The target is a putative low-complexity protein, possibly a single domain of it.

Target sequence: MPHTQILYSDEIFDSLVMSQQTLQGRQYEGCEFRKCSFIEVRLDGCKFIDCRFIECRLIAVKPPNSRFTGVKFINSQVVGMDWTLAEAIEELEFCGCKINYSNFKLLTIPGIRIEKCEAKEAAFIEADLSGGVFTGTDFENSRFFKTNLAGADFRGAKNYAISAYHNNLKGARFSLPEAMNLLYGMEVVID

Starting binder sequence: MSMEEKKEALLKELVEYLEKFAEQAEESGEMQEKIREAIKKAKEAKNIGEIVQAMRPFIGKNAEYLVNNLDLDDVDDFKEVALVKGSKLAEEE

Predicted complex (target, then binder):
């Protein structure tokens, strides 16, 4: 049987509901997903180029061999996403999102934007996130270890635990009083 | 926390969501029966995976008719706890 690749260009997908399904080989260019719900969906070999997800719910989605270029999530839930399964990620942005339990381990996504998000128990271990924008984000229990955060912007972020001993923070920006969290990562006592 | 303590914490959190659903749903009917059955199965579970499995009646496309009149934020938070947090803990067992 011939393999068919489906290409969507500049389309708007409104209120789609998918659960426990696999999307194979789909390509979306300049598309917008509005109020869509993807629960336990596999994105197998899919491509998303310059796409926006607005008010969407992606819960336990897995993207094996998928590519994401210029993808923006806005006011969305993208929880438990294992980004390490993706083939490639470039220019990824989250604004006003919930991205709890998301895994970014070993990824190279300089300039990633995670703004005004809830990012609890996310993993950034051994990632290159240099120049990233993390303003206003709650990083409660998120893990940073051997992470390149050079030039990153953490102003307004909170609940992060980032050790300057194990992470590259050269030129990174922080705001008080939350910057006191950097001292806690040094295993010192503060009375 | 030990794995037993993590199992008990997950159970408590999921049961609290199910109890919220019971308060939001009509006092009698299919929803109340499914909630009661799910709580019973979850409390009898031997491991975290079985707790997560007990939540399946309220998750997915076939469950939409049960949950469509409930508070959407509570339903979404419930799904996160069951499918994301619960599955992660089950992998640790």
């Amino acid at each position: 049987m011939p393999h068919t690749q489906i290409l969507y260009s500049d389309e708007i997908f409104d209120s789609l509901v998918m659960s426990q399904q696999t999307l194979q080989g789909r390509q979306y260019e300049g598309c917008e997903f509005r109020k869509c719900s993807f629960i336990e969906v596999r994105l197998d070999g899919c491509k998303f180029i310059d796409c926006r997800f607005i008010e969407c719910r992606l819960i336990a989605v897995k993207p094996p061999n998928s590519r994401f270029t210029g993808v923006k999530f806005i006011n969305s839930q993208v929880v438990g996403m294992d980004w390490t399964l993706a083939e490639a990620i470039e220019e990824l942005e989250f604004c006003g999102c919930k991205i709890n339990y998301s895994n970014f381990k070993l990824l190279t996504i300089p300039g990633i934007r995670i703004e005004k998000c809830e990012a609890k128990e996310a993993a950034f271990i051994e990632a290159d996130l240099s120049g990233g924008v993390f303003t206003g984000t709650d990083f409660e229990n998120s893990r940073f270890f051997k992470t390149n955060l050079a030039g990153a912007d953490f102003r307004g972020a909170k609940n992060y635990a980032i050790s300057a001993y194990h992470n590259n923070l050269k030129g990174a920006r922080f705001s008080l009083p939350e910057a006191m969290n950097l001292l806690y990562g040094m295993e010192v006592v503060i009375d | 926390m030990s794995m037993e303590e993590k199992k008990e914490a997950l159970l408590k959190e999921l049961v609290e969501y199910l109890e919220k659903f019971a308060e939001q749903a009509e006092e009698s009917g299919e929803m109340q029966e499914k909630i009661r059955e799910a709580i019973k199965k979850a409390k009898e579970a031997k491991n975290i995976g079985e707790i997560v499995q007990a939540m399946r009646p309220f998750i997915g496309k076939n469950a939409e008719y049960l949950v469509n009149n409930l508070d959407l934020d509570d339903v979404d938070d419930f799904k996160e706890v069951a499918l994301v947090k619960g599955s992660k803990l089950a992998e640790e067992e």

All structures and binding effects described here are computed, not measured.

## Candidate 1: K40E and L72P

Grafting K40E and L72P onto the starting design is predicted to loosen its grip on the target. Binder K40, in helix 2, has no stable contact beforehand, while L72, in helix 4, rests against target R57. The mutated binder cannot be placed reliably on the target. Proline may disturb the helix, but its effect cannot be separated from the charge reversal at position 40. The starting design remains the current lead.

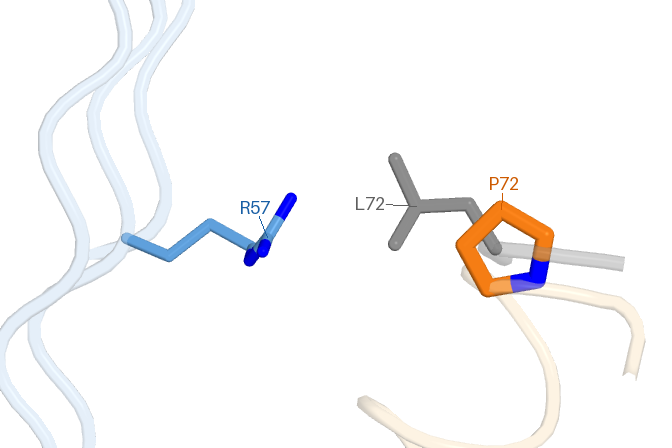
L72P near target R57, with the old side chain in gray, the new one in orange and target residues in blue. Only one of the repeated predictions is pictured each time, with dashes for its possible hydrogen bonds; only those that persist from model to model count as bonds in the text.

## Candidate 2: P57K

P57K is expected to improve binding greatly. Neither proline nor lysine at this helix 3 position makes a lasting contact with the target. The gains appear elsewhere: binder R56 forms a backbone hydrogen bond to target Q20 and packs against target E40, and binder E64 settles against target V17. Proline lacks the amide hydrogen that a regular helix uses, so removing it may let helix 3 sit better on the target. P57K is carried forward.

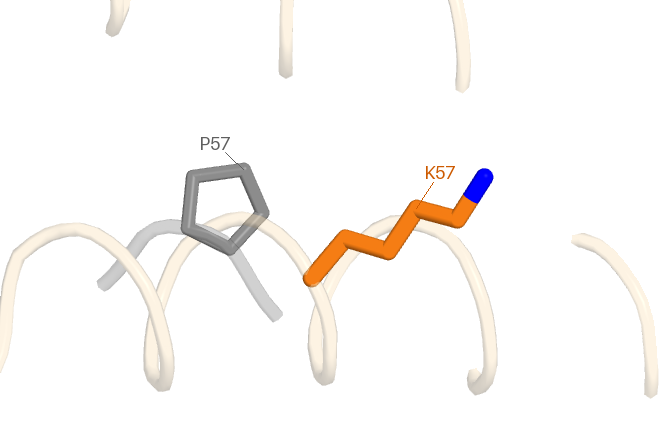
P57K, with the old binder superimposed on the new pose and no target residue near enough to be drawn.

## Candidate 3: N68H and K79L

The N68H/K79L variant's predicted grip on the target is much tighter than before. In helix 3, histidine grazes target S15 and V17, where asparagine has no consistent contact. In helix 4, leucine lies against target I39 and I59, as lysine does, and binder L83 gains contact with target I59. Leucine plausibly suits these isoleucines because it covers them without bringing a charge to a nonpolar surface, although this comparison cannot apportion the gain. Both mutations join P57K in the current lead.

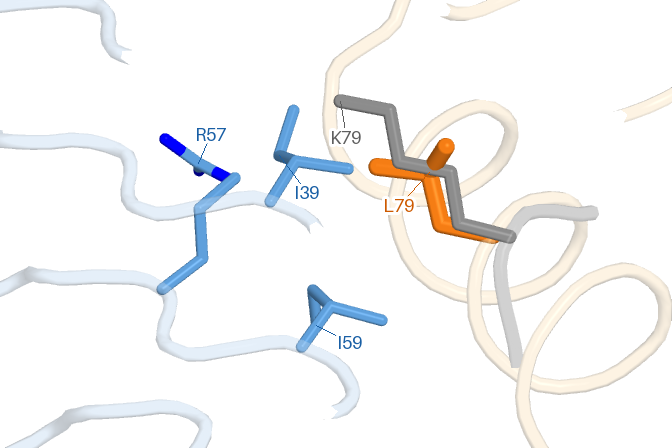
K79L with target I39, R57 and I59.

## Candidate 4: H68V

Set against the current lead, the H68V variant is about equal in predicted binding. Valine gives up the histidine's faint contact with target S15 and V17. That contact therefore seems dispensable, which points indirectly to K79L as the more useful of the preceding pair. The lead keeps H68.

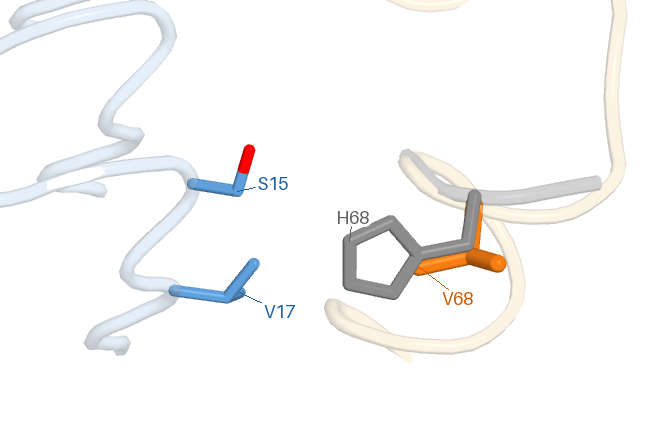
H68V with target S15 and V17.

## Candidate 5: A63S

Adding A63S to the current lead leaves its modelled grip essentially unchanged. The helix 3 alanine only brushes target V17, S19 and I39, whereas serine forms a hydrogen bond to target S19. Such a bond may merely replace those that both hydroxyls would otherwise make with water. The mutation is not retained.

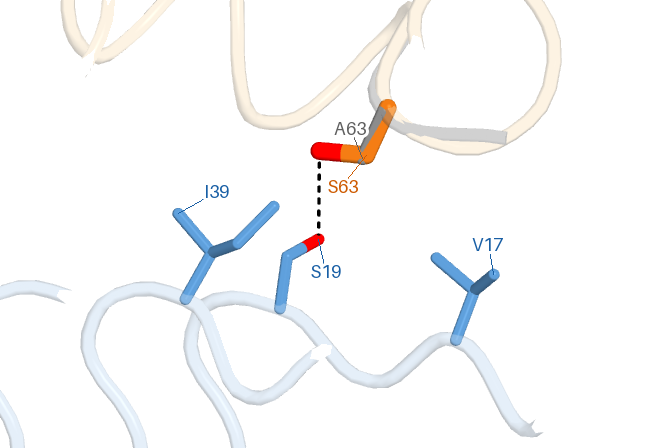
A63S with target V17, S19 and I39.

## Candidate 6: I59V

I59V is expected to leave binding roughly as it is. Isoleucine and valine at this helix 3 position both make marginal contact with target S19 and I39, so the deleted methyl group probably buries little surface. The lead keeps its isoleucine.

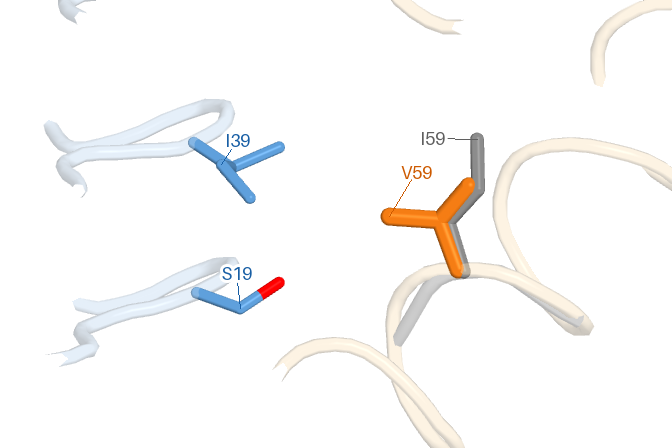
Binder I59V with target S19 and I39.

## Candidate 7: E80Y

The E80Y variant's computed grip is looser than that of the current lead. Binder E80, in helix 4, forms a salt bridge with target K98, hydrogen-bonds to target N100 and lies against target Y101. Tyrosine packs against target Y101 and V79 but loses both polar interactions. The ring apparently cannot compensate for a carboxylate placed among complementary partners. E80 stays.

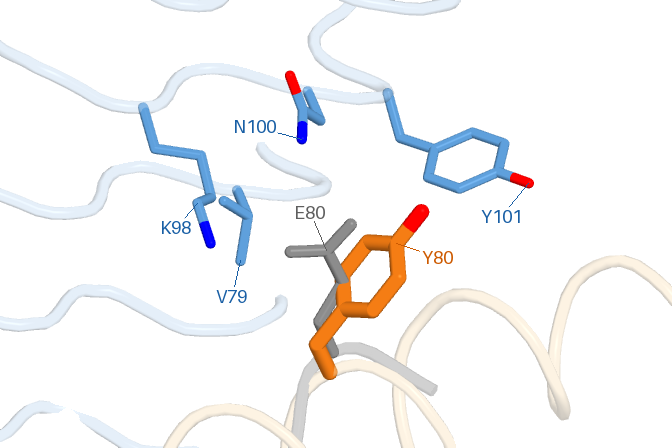
E80Y with target V79, K98, N100 and Y101.

## Candidate 8: V67Y and V84M

Compared with the current lead, the V67Y/V84M variant is inferior in predicted binding. In helix 3, valine 67 packs against target V17, while tyrosine reaches target S37, I39 and R57 instead. In helix 4, methionine 84 keeps the valine's partners, target A60, V79, G80 and Y101. Binder K88 gains a salt bridge to target E121, but D77 loses its bridge to target K98, and L83 loses contact with target I59. The bulkier side chains may shift the helices, though neither can be singled out. Both are discarded.

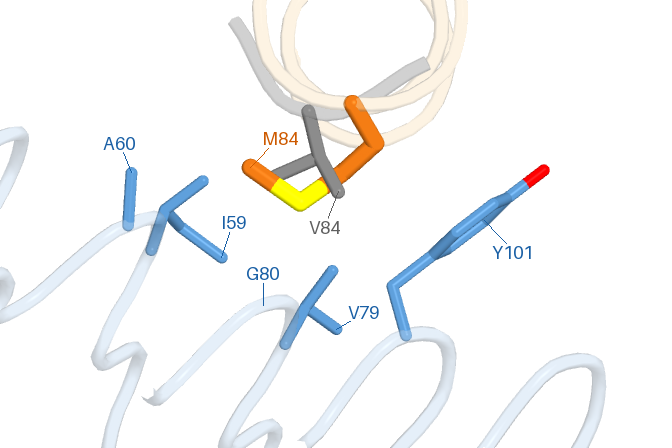
V84M with target I59, A60, V79, G80 and Y101.

## Candidate 9: D77S and L83I

Introducing D77S and L83I together makes little difference to the predicted grip. Both lie in helix 4. Serine loses the aspartate's salt bridge to target K98, and isoleucine preserves the leucine's packing against target E40 and I59. The bridge may be expendable because binder E80 also pairs with K98, although the two mutations could be offsetting each other. The lead is unchanged.

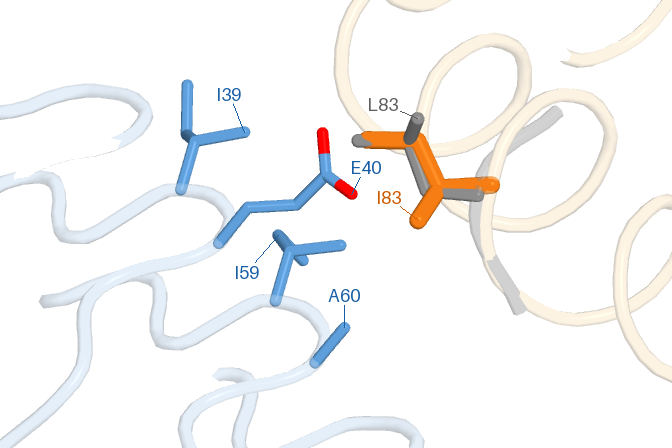
L83I with target I39, E40, I59 and A60.

## Candidate 10: I59A

I59A is expected to have little effect on binding. Of the isoleucine's light contacts with target S19 and I39, alanine retains only that with S19. Together with I59V, this suggests that side-chain size at binder position 59 matters little to the interface. The mutation is not adopted.

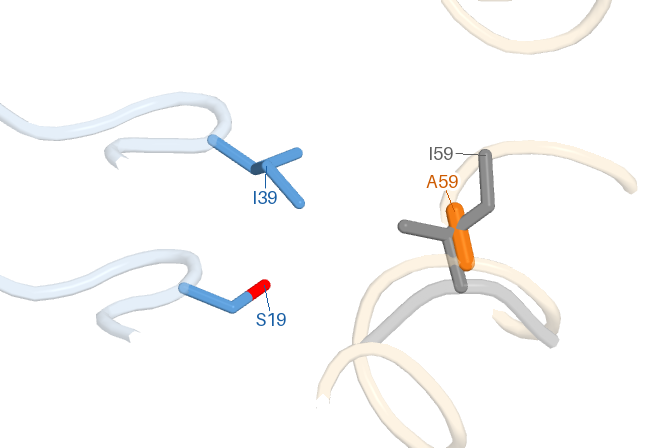
Binder I59A with target S19 and I39.

## Candidate 11: D76E

The D76E variant's modelled grip is scarcely tighter or looser than before. Both acids, in helix 4, pack against target R57 and Q77 and form a salt bridge with R57. The longer glutamate adds a hydrogen bond to Q77 without evident benefit, so either acid appears to serve. The lead keeps D76.

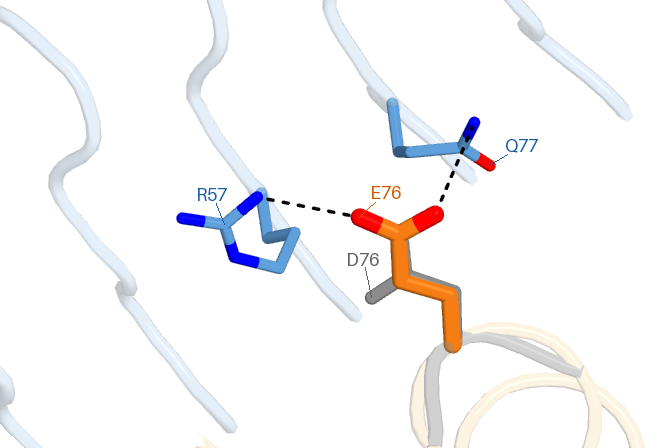
D76E with target R57 and Q77.

## Candidate 12: H68A and K85P

Against the current lead, the H68A/K85P variant is far inferior in predicted binding. Beforehand, H68 only skims target S15 and V17, and K85, in helix 4, only skims target Y101. Afterwards, no dependable binding pose emerges. Losing such light contacts hardly explains this. Since position 68 tolerates valine, the likelier cause is proline distorting helix 4 next to V84, although K85P is not tested alone. Neither mutation is kept.

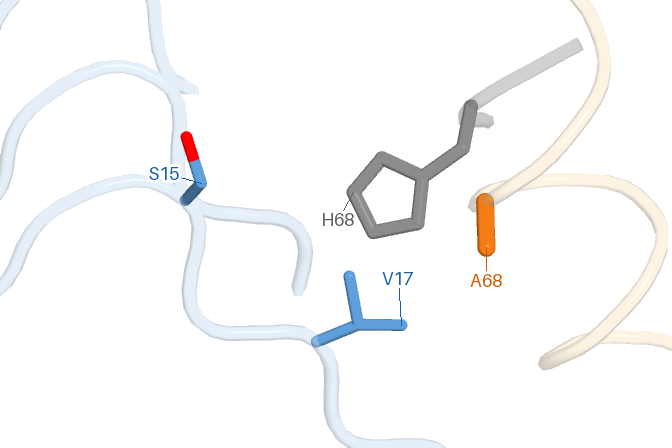
H68A with target S15 and V17.

## Candidate 13: L72E

Placing L72E on the current lead leaves its computed grip about the same. Glutamate, like leucine, sits at the fringe of target R57 and forms no salt bridge with it. Binder D76 also stops packing against that arginine. Position 72 thus seems tolerant of side-chain chemistry, so the decline with K40E/L72P probably reflects something other than loss of leucine. The lead keeps L72.

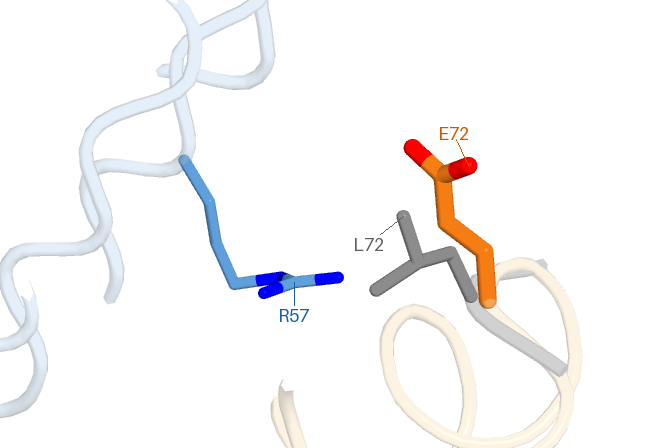
L72E with target R57.

## Candidate 14: R56I and V67T

R56I and V67T together are expected to weaken binding. Both lie in helix 3. Isoleucine keeps the backbone hydrogen bond to target Q20, which needs no particular side chain, but loses the arginine's packing and salt bridge with target E40. Threonine trades the valine's packing on target V17 for glancing contacts with V17, S37, I39 and R57. Either the lost charge pair or the more polar residue at 67 could be responsible. Both mutations are dropped.

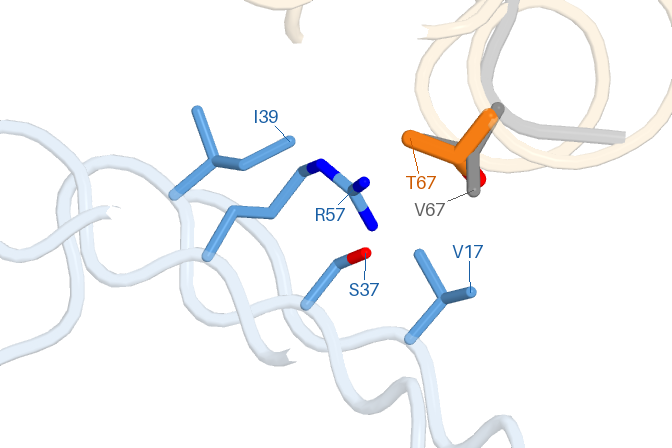
V67T with target V17, S37, I39 and R57.

## Candidate 15: L79V

The L79V variant's predicted grip is looser than before. Binder L79 spans target I39 and I59, whereas valine reaches only I59, and binder L83 also loses contact with that residue. Valine is probably too short for this patch, and it is less favorable in a helix. Lysine has the reach but carries a charge, so the site appears to want both length and nonpolar character. The lead keeps L79.

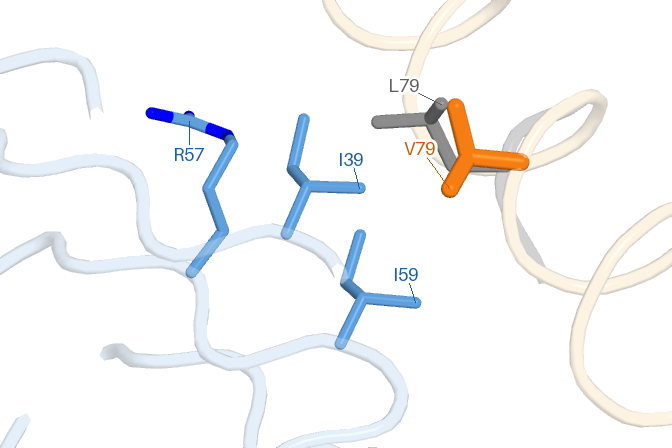
Binder L79V with target I39, R57 and I59.

## Final design and target preferences

The best design overall is candidate 3, carrying P57K, N68H and K79L. It is predicted to bind far better than the starting design, with a confidently modelled interface.

Final binder sequence: MSMEEKKEALLKELVEYLEKFAEQAEESGEMQEKIREAIKKAKEAKNIGEIVQAMRKFIGKNAEYLVHNLDLDDVDDFLEVALVKGSKLAEEE

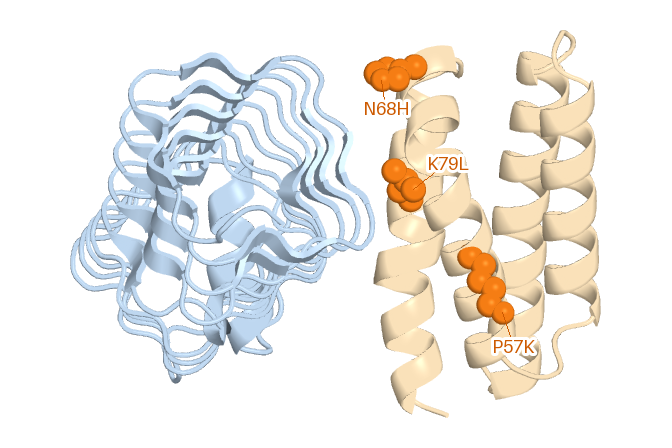
The final complex, with the target in pale blue, the binder in pale orange and side chains that differ from the start as orange spheres.

The predictions favor a binder that lays helices 3 and 4 across the target's strands and adjoining loops. Nonpolar contact comes from leucine at binder position 79 on target I39 and I59, leucine or perhaps isoleucine at 83 on target E40 and I59, valine at 84 on target A60, V79, G80 and Y101, and valine at 67 on target V17. Binder K88 also rests against target Y101.

Complementary charges accompany this packing. Glutamate at binder position 80, facing target K98 and N100, has the clearest support. Either acid at 76 pairs with target R57, and arginine at 56 pairs with target E40. Binder positions 59, 63, 68 and 72, and probably 77, tolerate some substitution, and extra side-chain hydrogen bonds from 63 or 76 bring no predicted gain.

The predictions argue against proline in the contacting helices, most directly at binder position 57, and against shortening L79 to valine or replacing E80 with tyrosine. Changes at R56, V67 and V84 also warrant caution, although the evidence there comes only from paired mutations.